Scientist: The target is phosphoribosyl-AMP cyclohydrolase.

Target sequence: MALINEIKFDSAGLVPAVAVDEKGSVLMLAYMNREAFEKTIATGKTTFYSRSRKKLWTKGEESGNVLEVLDIYLDCDGDAIVVKVKSGVPACHKGYASCFFRKYSSGGKWKIFKEKVFDPEKAYKKRGE

Starting minibinder: GLDYAEYLPVMKEMFEYFVGEEPKDPAVFMIRAGKVHAKYGVEPDDEAMNMVFDYIAEELRKRQ

Predicted complex (target, then binder):
């Protein structure tokens, strides 16, 4: 089953995408169009679409600190994506949203989505094979 | 500050969501942020999101 066909892109062809690290900290929020999602799957590097610049961009490409995809989850309504990533960037780092959550929710009360609806390993093997 | 008045509806909607739904998962909160920003055609960059968090914190303080 192709996960991309389950994604409900909005009227602008976009879906919000939230990147989280292995510890569950939210790193950033941006948007993906269809092409950005396909590139993310094909490369294993999280690629977004910029509304203001009308172009794709891959987070961390210049710095070498890319957001390497571990898992992708679709929310229950199908209109938002959570990308679980491996990153060397600390959870509370300038330029990431995670600092508010650490400060506000000390004690780590917040939880990430529990159900996986996408397997990058399976998608990669199909494309690479 | 700059564009505060134009951004205020986004911050208010995010505050109303936060206090009304009491999201327990930061990712769920950020998903709603993405949908709300898209509704208003605004990029949720770091400065925008910091304004949302600051707005929520200040509104919560006012209620104490």

Colleague: All the structures and binding effects here are computed, and confirming them would take experiments.

Scientist: Binder Ala27, in helix 2, only grazes target Val18, Val20, Val26 and Trp110. What does Ala27→Ile do?

Colleague: It is expected to enhance affinity, and this variant becomes the incumbent, our best so far. Ile27 packs against target Val20, probably reaching a nonpolar patch that alanine is too short to cover.

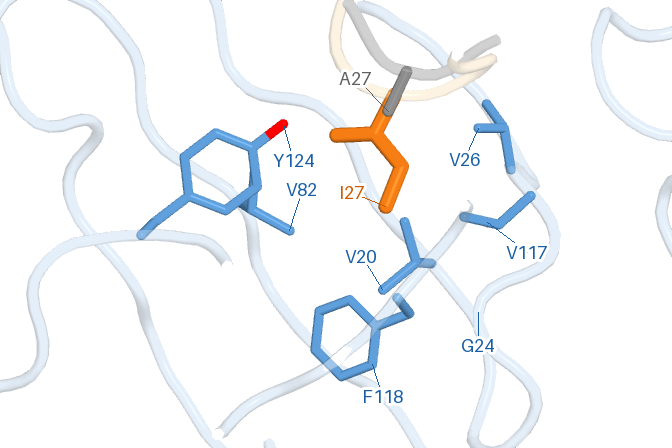
Ala27→Ile near target Val20 and Val26, with the old side chain gray, the new one orange and target residues blue. Here and below, any dashes link polar atoms that lie close in one sampled model; a bond that most other predictions lack is treated as absent in the text.

Scientist: And Ile27→Glu, at that same contact with target Val20?

Colleague: That is computed to be strongly unfavorable, so Ile27 stays. The binder shifts, and glutamate merely skims target Val18, Val20 and Val26, which likely offer its charge no partner.

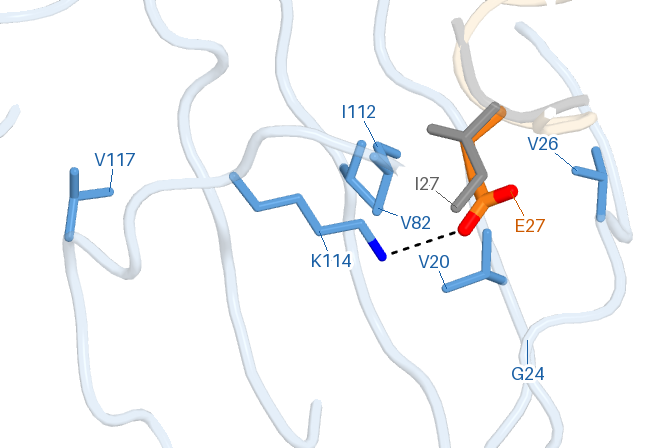
Ile27→Glu beside target Val20, Val26 and Val82.

Scientist: What about Lys24→Met with Ile56→Tyr? The loop lysine has no steady contact, while Ile56 in helix 3 rests on target Phe100.

Colleague: The pair is expected to reduce affinity. Met24 reaches target Ile112, but Tyr56 hardly meets target Phe100, and binder Phe18 and Phe29 lose aromatic contacts. Those losses may outweigh the gains.

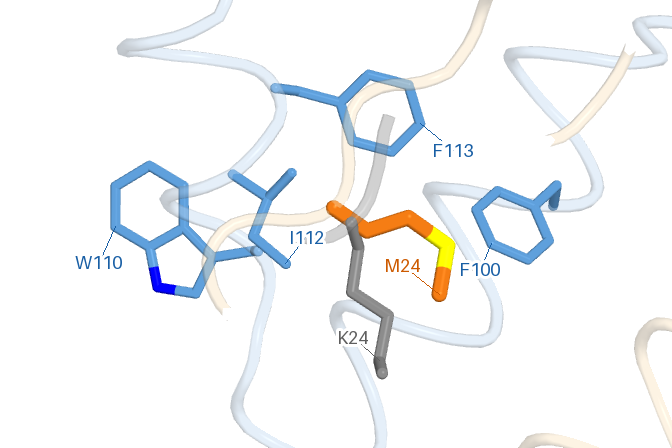
Lys24→Met with target Trp110, Ile112 and Phe113.

Scientist: Binder Pro26 in helix 2 touches target Phe101, and loop residue Pro44 lies against target Leu29 and Tyr31. How do Pro26→Leu and Pro44→Val fare?

Colleague: They are computed to be favorable, and both join the incumbent. In a shifted pose, Leu26 meets target Val26, while Val44 keeps proline's partners and adds target Ala30. Replacing rigid prolines may let the binder settle better, though neither edit can be credited alone.

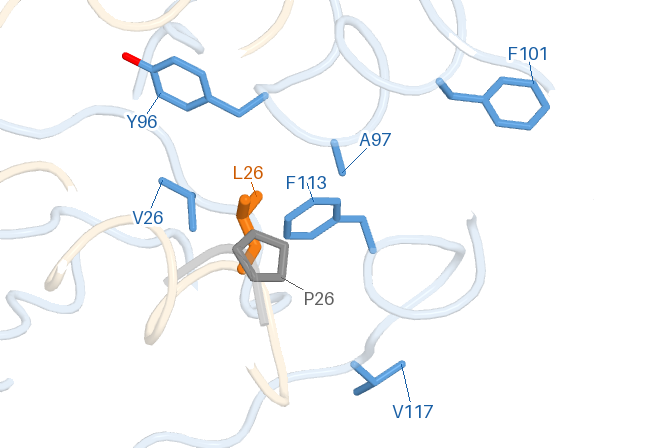
Pro26→Leu near target Val26, Ala97 and Phe101.

Scientist: Ile31→Val trims a helix 2 residue that sits on target Ala80. Does one carbon matter?

Colleague: The edit is expected to reduce affinity, so the incumbent stands. Val31 still touches target Ala80, and the contacts leave the difference unexplained.

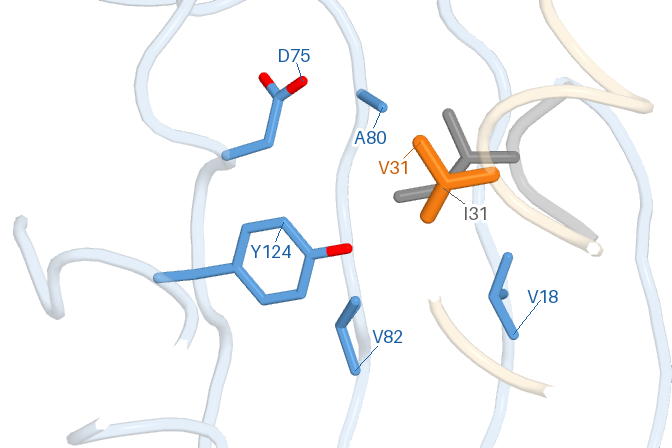
Ile31→Val with target Val18, Ala80 and Val82.

Scientist: Suppose Lys24→Met, at that unengaged loop position, accompanies Ala38→Lys. Ala38 in helix 2 has packing and a backbone hydrogen bond with target Tyr31.

Colleague: That combination is computed to be unfavorable. Lys38 retains both interactions and adds target Asp10 and Pro16, while Met24 only brushes target Lys116. Binder Ile31 and Gly34 lose contacts as others gain them. Partly burying lysine's charge might be costly, but its effect isn't isolated.

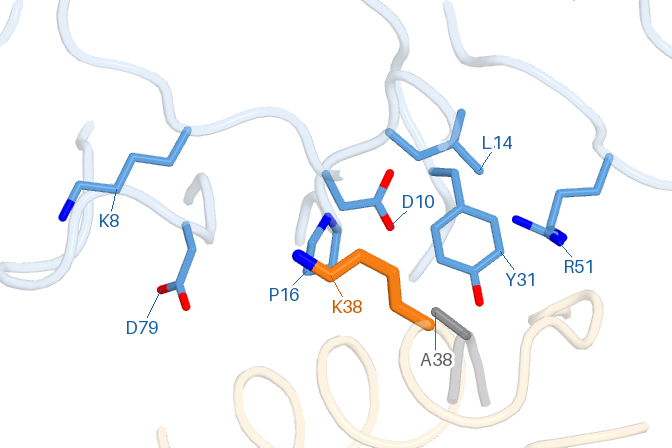
Ala38→Lys among target Asp10, Pro16 and Tyr31.

Scientist: What of Met30→Phe with Met49→Trp? Met30 in helix 2 covers target Val18, Val26 and Leu29, and Met49 in helix 3 shares that leucine.

Colleague: Together they are expected to reduce affinity. Both rings keep those partners and Phe30 adds target Phe101, but binder Leu26 loses target Val26. Stiff rings may fit less easily than flexible methionines.

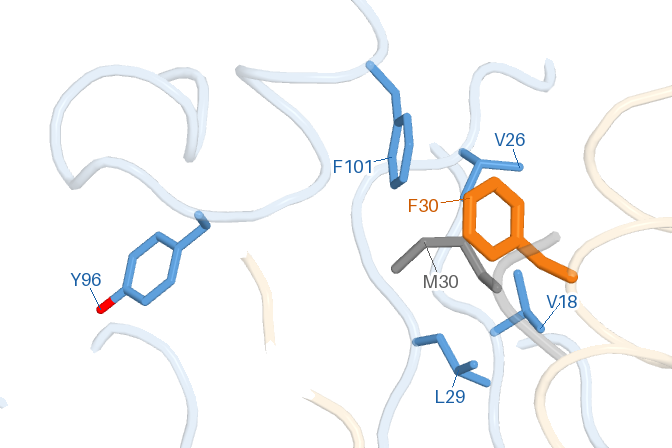
Met30→Phe with target Val18, Val26, Leu29 and Phe101.

Scientist: Consider Phe18→Leu with Glu43→Trp. Phe18 in helix 1 contacts target Phe113. Loop residue Glu43 leans on target Arg51 and hydrogen-bonds to the target backbone there and at Ser52.

Colleague: The computed effect is strongly unfavorable. The pose moves, Leu18 adds target Val117 and Phe118, and Trp43 spreads over target Leu14, Tyr31 and Tyr49 through Arg51. Extra packing may be a poor trade for glutamate's hydrogen bonds, though either edit could be responsible.

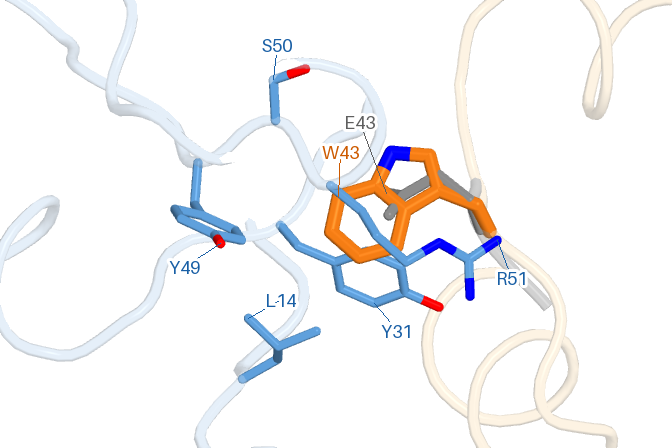
Glu43→Trp near target Tyr31, Ser50 and Arg51, with the old binder laid onto the new pose.

Scientist: How about Ile31→Val with Ala38→Leu? The old residues touch target Ala80 and Tyr31, respectively.

Colleague: This variant is expected to enhance affinity, and both edits are carried forward. Leu38 keeps the packing and backbone bond with target Tyr31 and reaches target Asp10 and Leu14, while Val31 makes only glancing contacts. Binder Glu43 also gains a hydrogen bond to target Ser50. Since Ile31→Val alone is unfavorable, leucine probably supplies the gain by filling space that alanine leaves open.

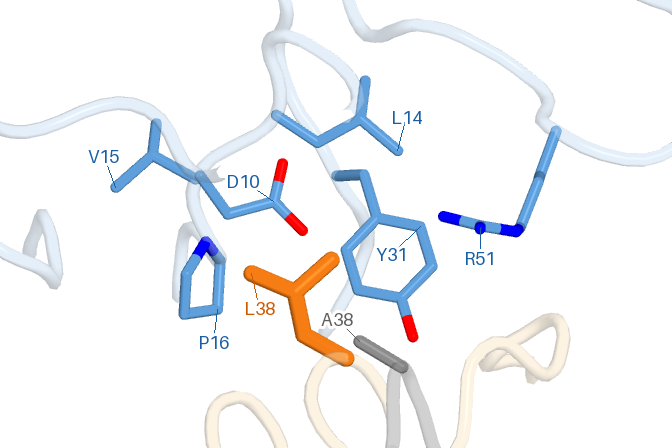
Ala38→Leu among target Asp10, Leu14 and Tyr31.

Scientist: Binder Lys35 in helix 2 forms salt bridges with target Asp75 and Asp79, and Asp46 in helix 3 touches target Tyr96. What happens with Lys35→Phe and Asp46→Tyr?

Colleague: They are expected to reduce affinity sharply. No reliable bound arrangement emerges, so new contacts are unknown. Removing the positive charge facing those aspartates is a plausible cause.

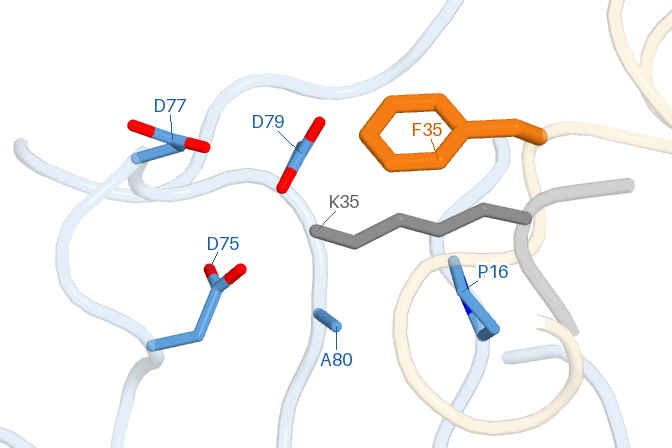
Lys35→Phe near target Asp75 and Asp79, with the variant laid onto the earlier design's pose.

Scientist: And Ile27→Met with Leu38→Glu? Ile27 now contacts target Val20 and Gly24, and Leu38 sits against target Asp10, Leu14 and Tyr31.

Colleague: That variant is computed to be unfavorable. Met27 extends to target Val82, Phe118, Pro120 and Tyr124, but Glu38 loses target Leu14 and brings a negative charge close to target Asp10. Repulsion may outweigh the added packing.

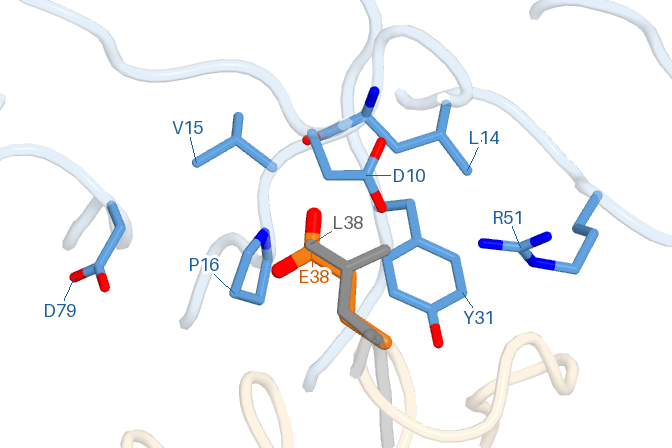
Leu38→Glu beside target Asp10, Leu14 and Tyr31.

Scientist: What does Leu38→Ile do alone, against the same target Asp10, Leu14 and Tyr31?

Colleague: It is expected to reduce affinity greatly, and the binder cannot be placed with confidence. Shape seems to matter, since isoleucine is equally large but branches nearer the backbone, which may suit this helical site poorly.

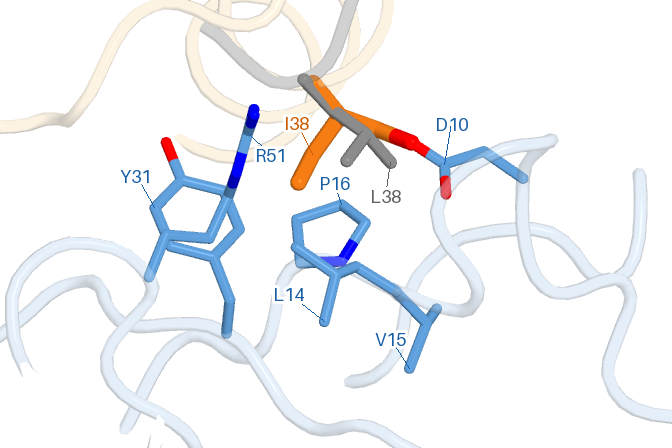
Leu38→Ile with target Leu14, Pro16 and Tyr31.

Scientist: Take Val31→Leu with Lys35→Arg. Val31 grazes target Val18, Ala80 and Val82, while Lys35 pairs with target Asp75 and Asp79.

Colleague: These are computed to be strongly unfavorable, leaving no trustworthy pose to inspect. The charge is preserved, so crowding by either larger side chain is one possibility.

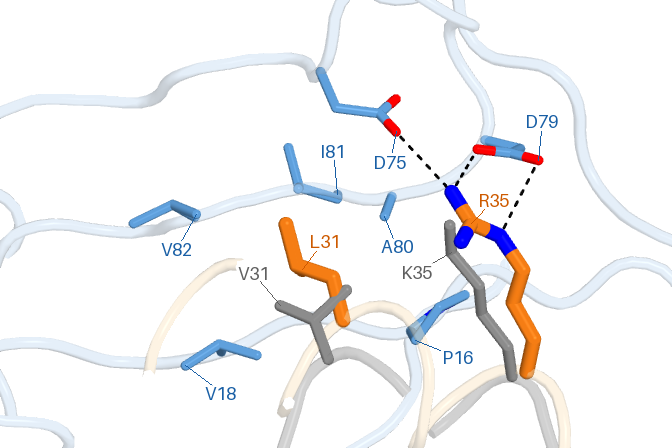
Lys35→Arg and Val31→Leu near target Asp75, Asp79 and Ala80.

Scientist: What about Met30→Leu and Phe53→Leu? Met30 touches target Val18, Val26, Leu29 and Tyr96, and Phe53 in helix 3 meets target Tyr96 and Phe100.

Colleague: Reduced affinity is expected. Both leucines find other aromatic partners, but neither holds target Tyr96, and Leu30 also loses target Val18. The original shapes probably match this surface better.

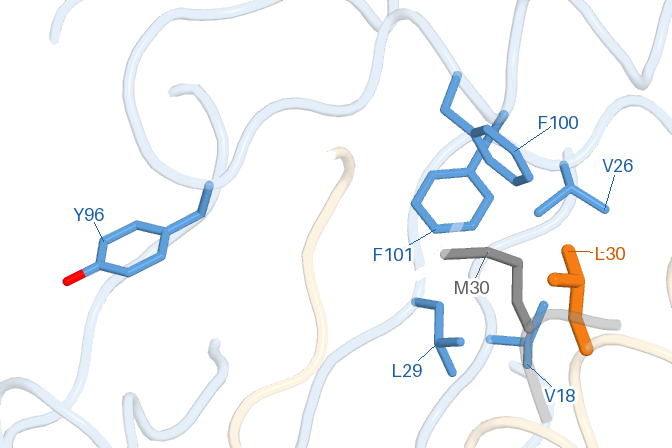
Met30→Leu with target Val18, Val26, Leu29 and Tyr96.

Scientist: Binder His37 in helix 2 brushes target Tyr31, and Asp54 in helix 3 has a salt bridge to target Lys103. How do His37→Glu and Asp54→Glu compare with the incumbent?

Colleague: They are computed to be far less favorable. Glu37 only skims target Leu29 and Tyr31, Glu54 has no steady partner, and binder Leu38 and Val42 lose backbone bonds to target Tyr31. These broken polar links may explain the drop.

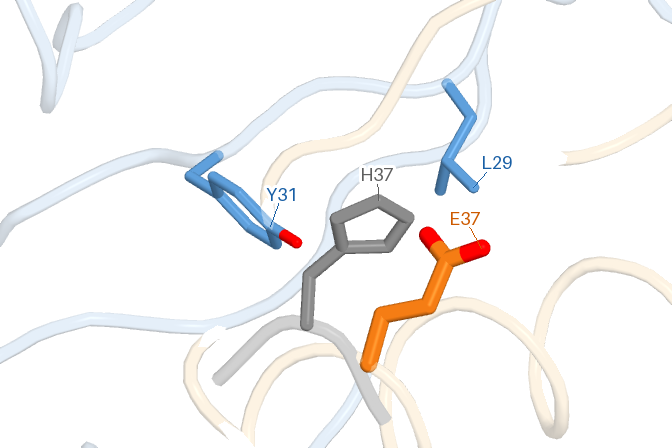
His37→Glu beside target Leu29 and Tyr31.

Scientist: And Asp54→Leu alone, replacing that partner of target Lys103?

Colleague: It is expected to reduce affinity substantially. Leu54 finds no lasting contact, the binder shifts, and its Phe18 and Glu43 lose interactions. The salt bridge likely helps hold the pose.

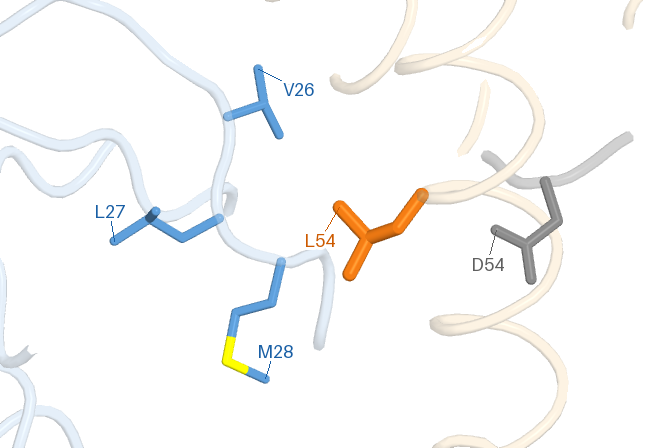
Asp54→Leu with target Val26, Leu27 and Met28, the old binder laid onto the new pose.

Scientist: Which design is best overall?

Colleague: The incumbent carrying Pro26→Leu, Ala27→Ile, Ile31→Val, Ala38→Leu and Pro44→Val. It is computed to be far more favorable than the start, with a confidently predicted interface.

Final sequence: GLDYAEYLPVMKEMFEYFVGEEPKDLIVFMVRAGKVHLKYGVEVDDEAMNMVFDYIAEELRKRQ

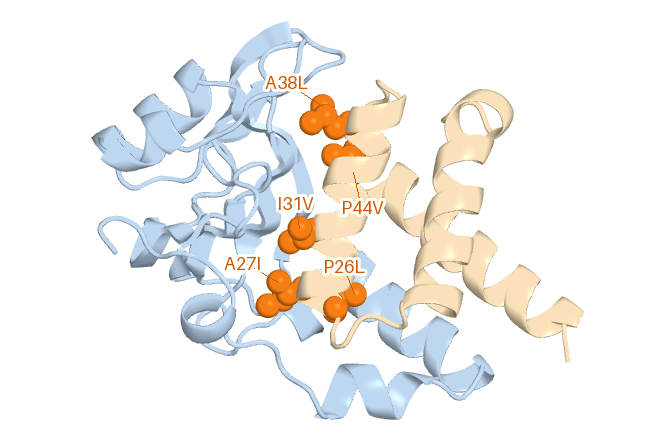
The final complex, with the target pale blue, the binder pale orange and side chains that differ from the start as orange spheres.

Scientist: So what does this target want from a binder?

Colleague: The predictions favor nonpolar side chains of particular shapes along helix 2, most clearly Ile27 against target Val20 and Leu38 against target Leu14 and Tyr31. Binder Phe18, Leu26, Met30, Val44, Met49 and Phe53 extend the packing, though their support comes from paired edits.

Around that core, they favor binder Lys35 facing target Asp75 and Asp79, binder Glu43 hydrogen-bonding to target Ser50 through Ser52, and binder Asp54 facing target Lys103. They argue against negative charge at binder position 27 and probably 38, isoleucine at 38, and trading those polar anchors for hydrophobic bulk.